# A Nanobody at the Surface of a Bacterial Macro Domain

The target was a bacterial macro domain-containing protein, possibly one domain of a longer chain. Its site combined an aromatic patch on a helix and a strand with glycine-containing loops and several charged side chains.

Target sequence: MERHTKIFVFGSNLAGRHGKGAALFARQYHGAINGKGEGFQGASYAIPTKNQKLESLPLEQIKEAANRFKAFAATHPEMLFQVTPIGCGLAGYVPVEIAPMFEGCPDNCELPDEFRKVLERQAFF

Starting nanobody (VHH): QVQLVESGGGLVQAGGSLRLSCAASGSIDGDAVRGWYRQAPGKQRELVAAIIVRIFIIYADSVKGRFTLSRDNAKNTVYLQMNSLKPEDTAVYYCNVVDDEGYWGQGTQVTVSS

The predicted pose of the binder on its target:
């Protein structure tokens, strides 16, 4: 199986205002597109964690966006997705709240250590 | 206002090691992107390594496996450990912090001789 493209997966806002932190970094270095708050863009993928007013989305809405990401990743096995700890920065959530959303993600997704540790503990018990 | 002070540059033989430090004064969001860029004479400034969302680290392909980025939150400092240095690593190294603005240090020279 050939993997040709690394995709930077970052937390965004619904307006696609990539003006701070990881989103600004994604725009500067990974082709994220201003105005596009969700989905594949350049060499990146945006998972919205904040609304248009930069307020944290409810966990249920973030989970829905994470599920759309997992579906996208499953249909693109030629890509390697570098998942950052979305929602755990400016949106204010912690890994135990977010990591379960990535349970069962495709094997072409590299999860942060903090998420892997949470998923390992939950699977153990 | 944030000020960044780099240290640890210098002259070193190929194969050697250096450790750069970047100490920040002032208030920085815990989620600010912190990292290092470098610029060789006549070339554009390029990303070397960055910490994203407190713990996730990205490296330029040319330094992967040789350079290690770390931080000390208590000292508000980031470090770049540079091992197996090559003449191609010769550049001015700049500390960078990306919050809702970009802040830059003054730069520290790293020179790697054959």
């Amino acid at each position: 199986m050939e993997r040709h493209t690394k995709i930077f997966v970052f937390g965004s806002n619904l307006a696609g205002r990539h003006g701070k932190g990881a989103a600004l970094f994604a725009r500067q270095y990974h082709g994220a597109i201003n105005g596009k708050g969700e989905g594949f863009q350049g060499a990146s993928y945006a998972i919205p964690t904040k609304n248009q007013k930069l307020e944290s989305l409810p966990l249920e809405q973030i989970k829905e966006a994470a599920n759309r990401f997992k579906a996208f990743a499953a249909t693109h096995p030629e890509m390697l997705f570098q998942v950052t700890p979305i929602g755990c920065g400016l949106a204010g959530y912690v890994p135990v709240e977010i990591a379960p959303m990535f349970e069962g993600c495709p094997d072409n997704c590299e999860l942060p250590d903090e998420f892997r540790k949470v998923l390992e503990r939950q699977a153990f018990f | 206002q944030v000020q960044l002070v780099e240290s640890g540059g210098g002259l070193v033989q190929a194969g050697g090691s250096l450790r750069l430090s970047c100490a920040a004064s002032g208030s920085i969001d815990g989620d600010a992107v912190r990292g290092w860029y470098r610029q060789a004479p006549g070339k554009q400034r390029e990303l070397v390594a960055a910490i994203i969302v407190r713990i996730f680290i990205i490296y330029a392909d040319s330094v992967k496996g040789r350079f290690t980025l770390s931080r000390d939150n208590a000292k508000n400092t980031v470090y770049l450990q540079m091992n197996s240095l090559k003449p191609e690593d010769t550049a001015v190294y700049y500390c960078n912090v990306v919050d809702d603005e970009g802040y830059w240090g003054q730069g520290t020279q790293v020179t790697v001789s054959s």

Residues are numbered sequentially along each chain, without an antibody numbering scheme. All structures and outcomes here came from a computational model and remain plausible but unmeasured predictions.

At the start, the binder's CDR1 met target K20, G21, F25, G89 and L90. CDR2 lay across target F8, F25, T84, P85 and E114, while CDR3 touched target L24 and the framework reached target F25 and Y29. Each step made one mutation in the best design so far.

## Side chains across the three loops

The first step was I58->V in CDR2, where isoleucine rested against target F8 and F25. The mutation was predicted to be tolerated, with no gain, and was not kept. The shorter valine made no stable contact, suggesting that the isoleucine's contacts were dispensable.

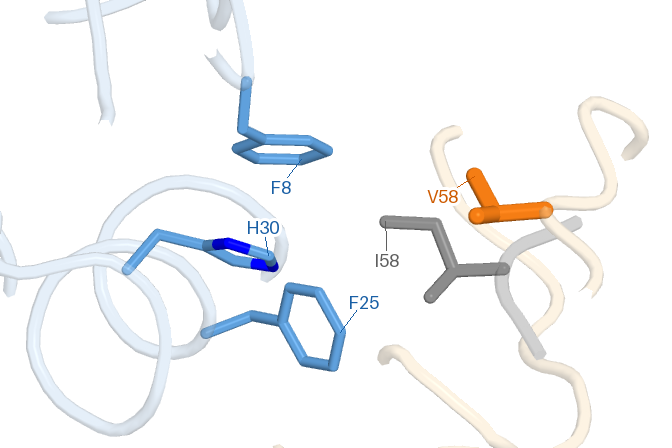
I58->V near target F8, F25 and H30, with the old side chain gray, the new one orange and target residues blue. These views use one predicted model apiece and draw its polar contacts as dashes; a bond that most other predictions lack is treated as absent in the text.

In CDR3, D100->S replaced an aspartate that only grazed target G19 and K20. The variant scored level with the starting design, so D100 stayed. Serine brushed the same residues and target L24, while binder L47 left target F25. So marginal a position probably had little use for its charge.

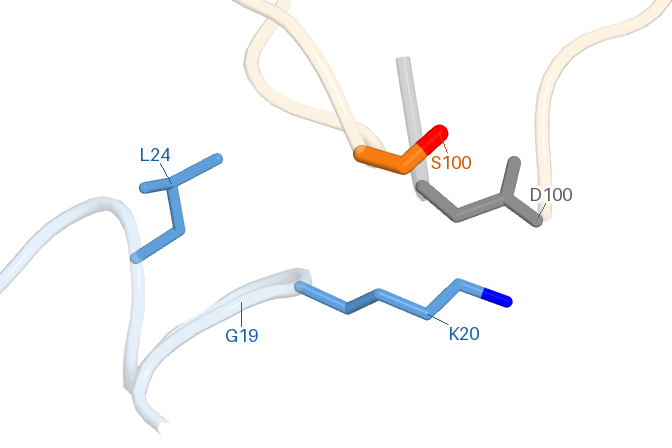
D100->S beside target G19, K20 and L24.

D31->E lengthened a CDR1 side chain that lay against target G89 and L90 and hydrogen-bonded to the L90 backbone. It was predicted to be tolerated but was not adopted. Glutamate retained only the packing against L90, so that hydrogen bond seemed expendable, at least with an acid still present.

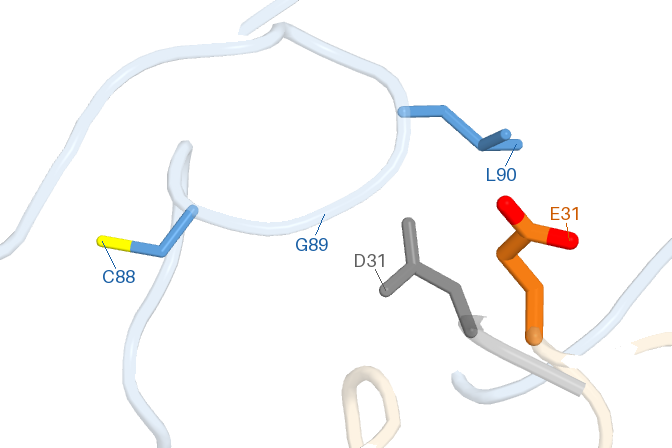
D31->E beside target C88, G89 and L90.

G102->D added a side chain in CDR3, where glycine had no consistent contact with the target. The result scored above the starting design and became the best design so far. Aspartate lay against target Y29 and hydrogen-bonded to it, although binder L47 and A50 lost contact with target F25. A carboxylate is a good partner for a tyrosine hydroxyl, and this pairing probably outweighed the losses.

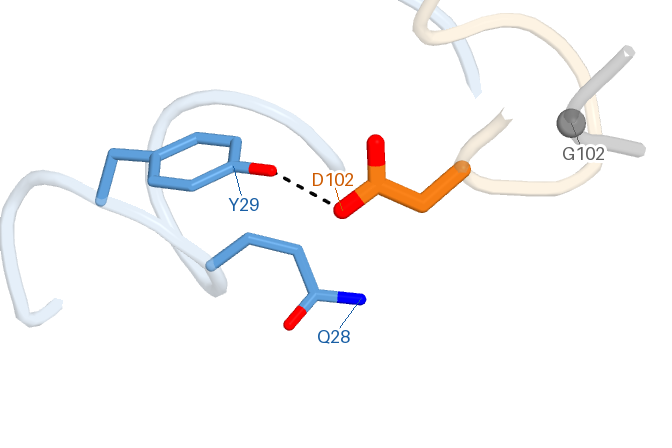
G102->D with target Q28 and Y29.

## Around target G21 and F25

V33->I enlarged a CDR1 residue seated against target G21 and F25. This was predicted to be severely damaging, and valine stayed. The nanobody could no longer be placed reliably, perhaps because the space between the glycine and the aromatic ring could not comfortably take another carbon.

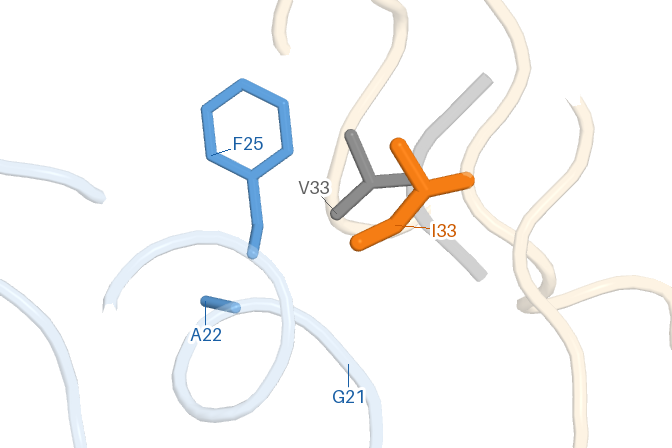
V33->I among target G21, A22 and F25.

Next, D99->L altered a CDR3 residue whose backbone hydrogen-bonded to that of target G21. The variant scored far below the best design so far and was discarded. No dependable binding arrangement emerged. Although the bond used only main-chain atoms, aspartate may have supported the loop shape that presented them.

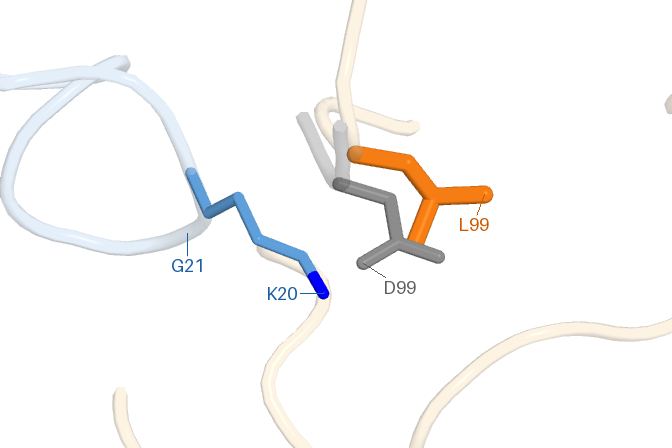
D99->L near target K20 and G21.

I52->T changed a CDR2 residue then in contact with target F8, F25 and T84. It was greatly inferior by the score and was dropped. The model left the binder's position uncertain. A smaller, polar threonine was probably a poor substitute for hydrocarbon against two phenyl rings.

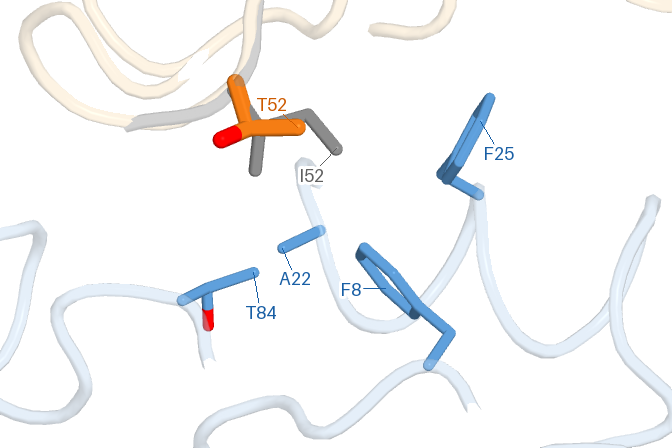
I52->T among target F8, A22, F25 and T84.

## The acidic residues of CDR1

D31->N exchanged acid for amide at the residue that touched target G89 and L90 and bonded to the latter's backbone. The mutation was predicted to be damaging and was set aside. It yielded no trustworthy placement. Since glutamate had been tolerated, charge appeared to matter more here than length.

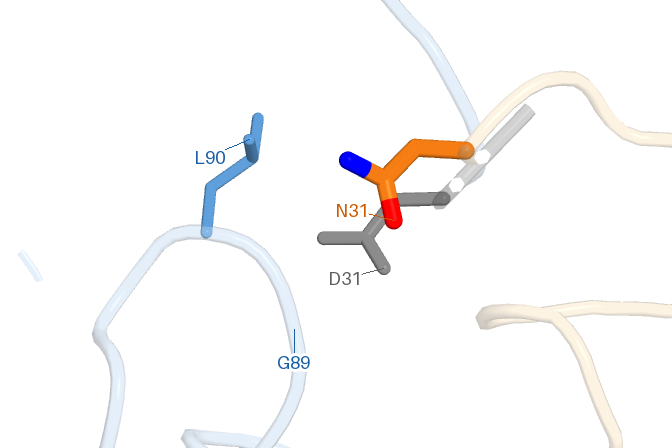
D31->N beside target G89 and L90.

Nearby, D29->Q neutralized an aspartate that lay against target K20 and formed a salt bridge with it. This scored below the best design so far, and D29 remained. The complex was poorly defined, plausibly because glutamine could not supply a countercharge for the lysine.

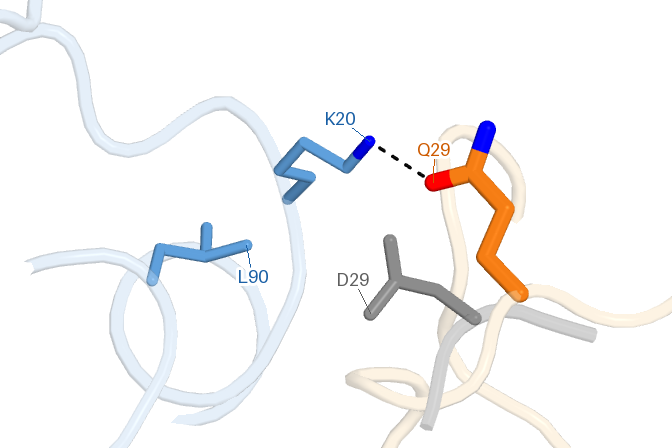
D29->Q near target K20 and L90.

## The aromatic patch and the target's K20 loop

I58->M returned to the CDR2 isoleucine, which by now touched target F25 and Q82. The mutation was predicted to be advantageous and was carried forward alongside D102. Methionine lay against target F8, while binder I55 gained contact with target P85 and binder D102 added a hydrogen bond to target Q28. The flexible, unbranched chain may have let the whole interface settle better than either isoleucine or valine did.

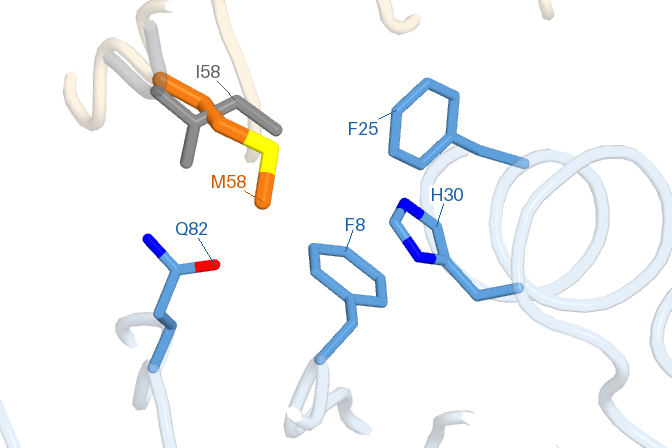
I58->M with target F8, F25, H30 and Q82.

V33->W put an indole in place of the CDR1 valine that met target G21 and F25. It scored far below the new best design so far and was rejected. No reliable placement was found, consistent with too little room for a large ring.

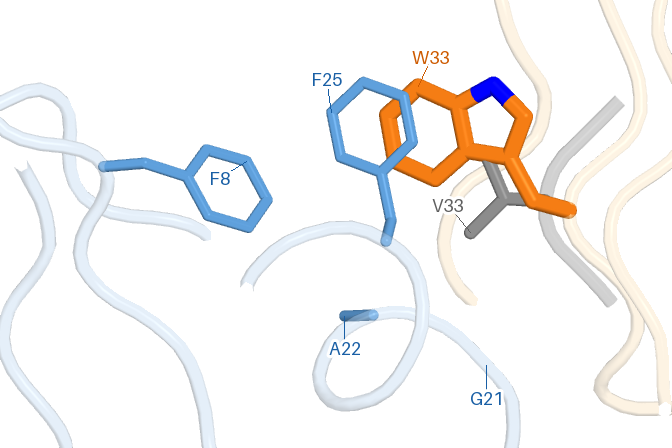
V33->W among target F8, G21, A22 and F25.

With D29->L, a hydrophobic residue replaced the CDR1 salt-bridge partner of target K20. The variant was inferior by the score and was not retained. Leucine hardly reached the lysine, and binder D102 lost its bond to target Q28. Polar and nonpolar neutral replacements had now both fared worse, pointing to the charge as the useful feature.

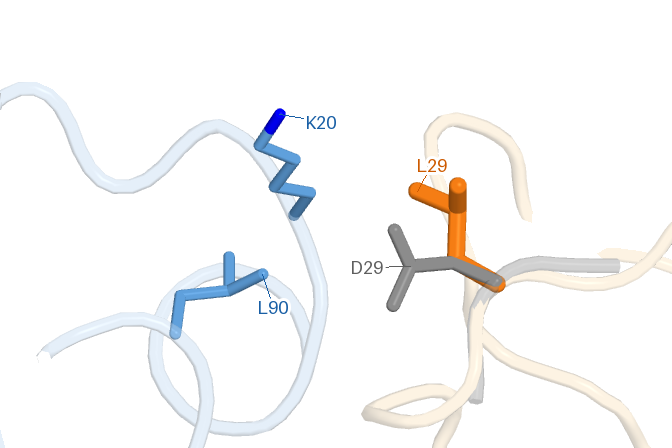
D29->L near target K20 and L90.

V33->I was then tried in the M58 background, where valine still sat against target G21 and F25. Again it was predicted to be severely damaging and was discarded. This time isoleucine could be placed, touching both residues and target A22, but the bond from binder D102 to target Q28 disappeared. The added bulk may have nudged the binder out of position, though the contacts alone did not explain so large a penalty.

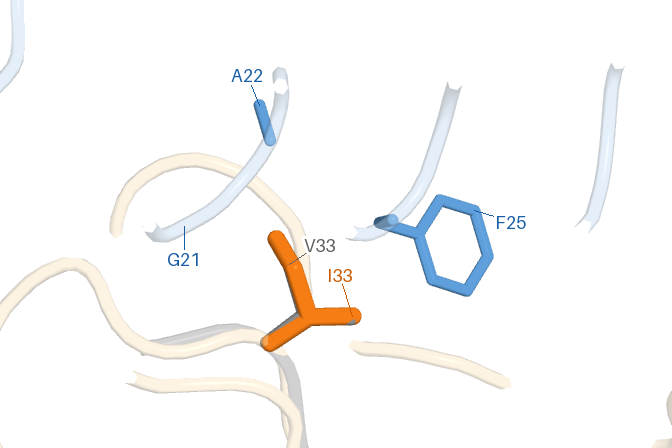
V33->I with target G21, A22 and F25.

D99->S placed a small polar residue at the CDR3 position that paired backbone to backbone with target G21. It scored below the best design so far, so aspartate stayed. The backbone bond survived, but binder D29 no longer packed against target K20. As with leucine, the result suggested an indirect role for aspartate, through loop shape or its charge near that lysine.

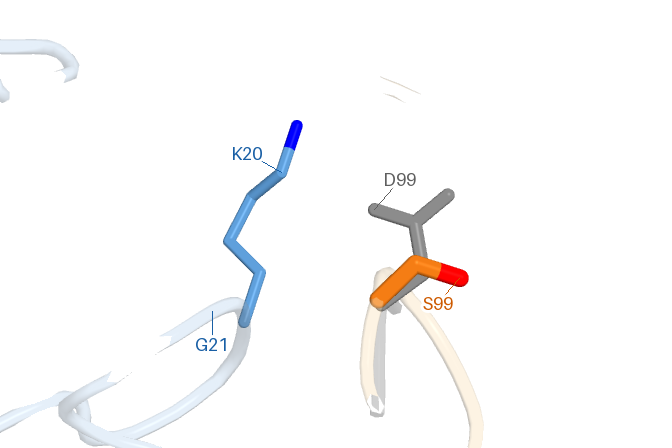
D99->S near target K20 and G21.

## Around target P85, L90 and E114

In CDR2, R54->P replaced an arginine that only skimmed target G89. The score was essentially unchanged, and arginine was retained. Proline touched target L90 and binder I55 reached target P95, but these extra contacts brought no evident benefit.

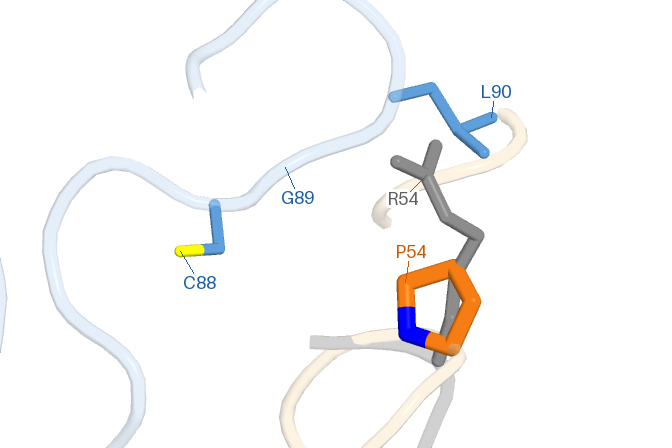
R54->P beside target C88, G89 and L90.

F56->Y added a hydroxyl to the CDR2 ring lying on target T84, P85 and P112. The variant was superior by the score and became the best design so far. Tyrosine touched the same residues, so the contacts did not explain the gain. Its polar tip may have suited a partly exposed position.

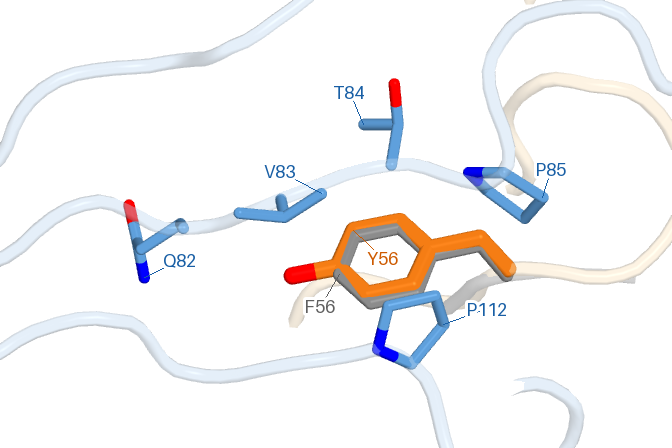
F56->Y with target Q82, V83, T84, P85 and P112.

Next door, I55->T changed a residue that leaned on target P85 and E114. This was predicted to be advantageous and was kept. Threonine traded that packing for a hydrogen bond to E114, and binder R54 settled against target C88, P95 and E114. A hydroxyl probably suited the carboxylate better than hydrocarbon had, and the smaller residue may have made room for the arginine. The same substitution had been costly at binder position 52, which faced aromatic rings.

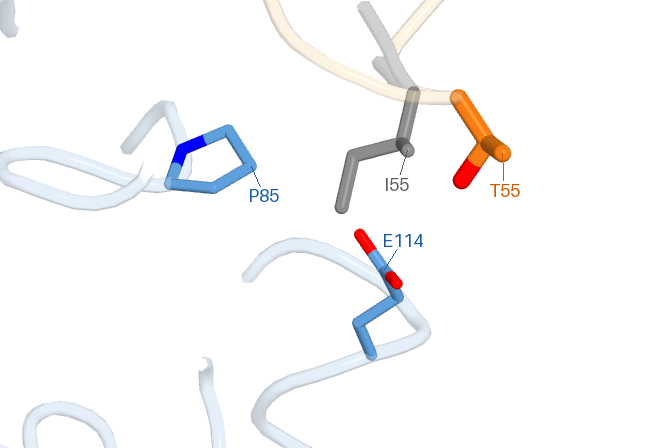
I55->T beside target P85 and E114.

D31->N was repeated in this background, with the CDR1 aspartate still touching target G89 and L90 and bonded to the L90 backbone. It scored below the best design so far and was dropped. Asparagine kept the packing but lost the hydrogen bond, and binder T55 lost its bond to target E114. Because glutamate had given up the L90 bond without penalty, the missing charge was the likelier cause.

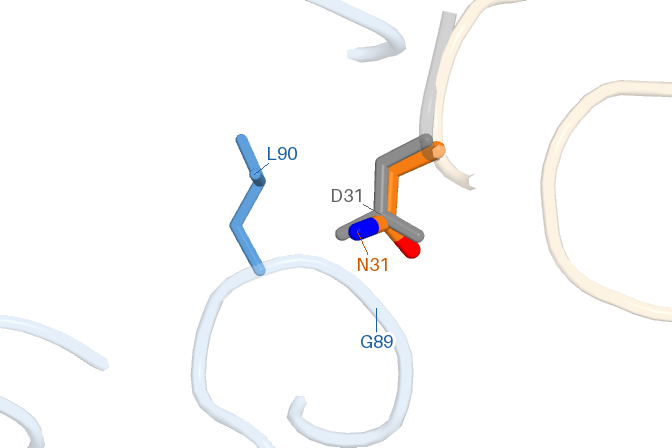
D31->N with target G89 and L90.

## The assembled interface

The best design overall carried I55->T/F56->Y/I58->M/G102->D. It scored far above the starting nanobody, and its interface was predicted with confidence.

Final sequence: QVQLVESGGGLVQAGGSLRLSCAASGSIDGDAVRGWYRQAPGKQRELVAAIIVRTYIMYADSVKGRFTLSRDNAKNTVYLQMNSLKPEDTAVYYCNVVDDEDYWGQGTQVTVSS

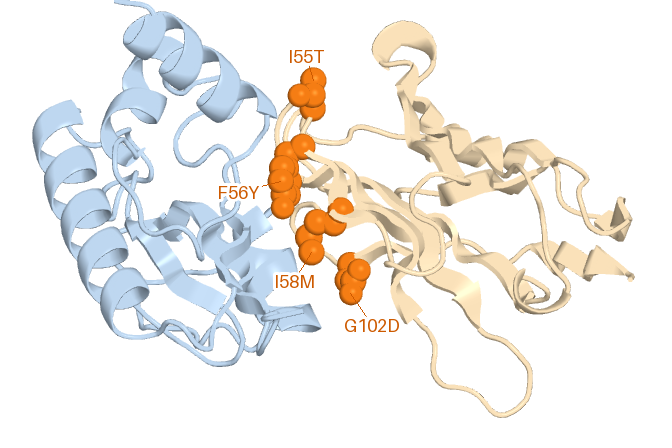
The final complex, with the target pale blue, the binder pale orange and the side chains that differ from the start as orange spheres.

At the target's aromatic patch, the predictions favored closely fitted hydrophobic side chains: valine at binder position 33 against target G21, A22 and F25, isoleucine at 52 against target F8 and F25, and methionine at 58 against target F8. At binder position 56, they preferred tyrosine to phenylalanine on target T84, P85 and P112.

Around that core, they favored matched polar partners. These were aspartate at binder position 29 for target K20, an acid at 31 beside target L90, aspartate at 99 by target G21, and aspartate at 102 for target Q28 and Y29. Target E114 was best served by a hydrogen bond from binder T55, accompanied in the final model by a salt bridge from binder R54.

The mutations to avoid, by these predictions, were enlarging binder V33, making I52 smaller and polar, and removing the charge from D29, D31 or D99.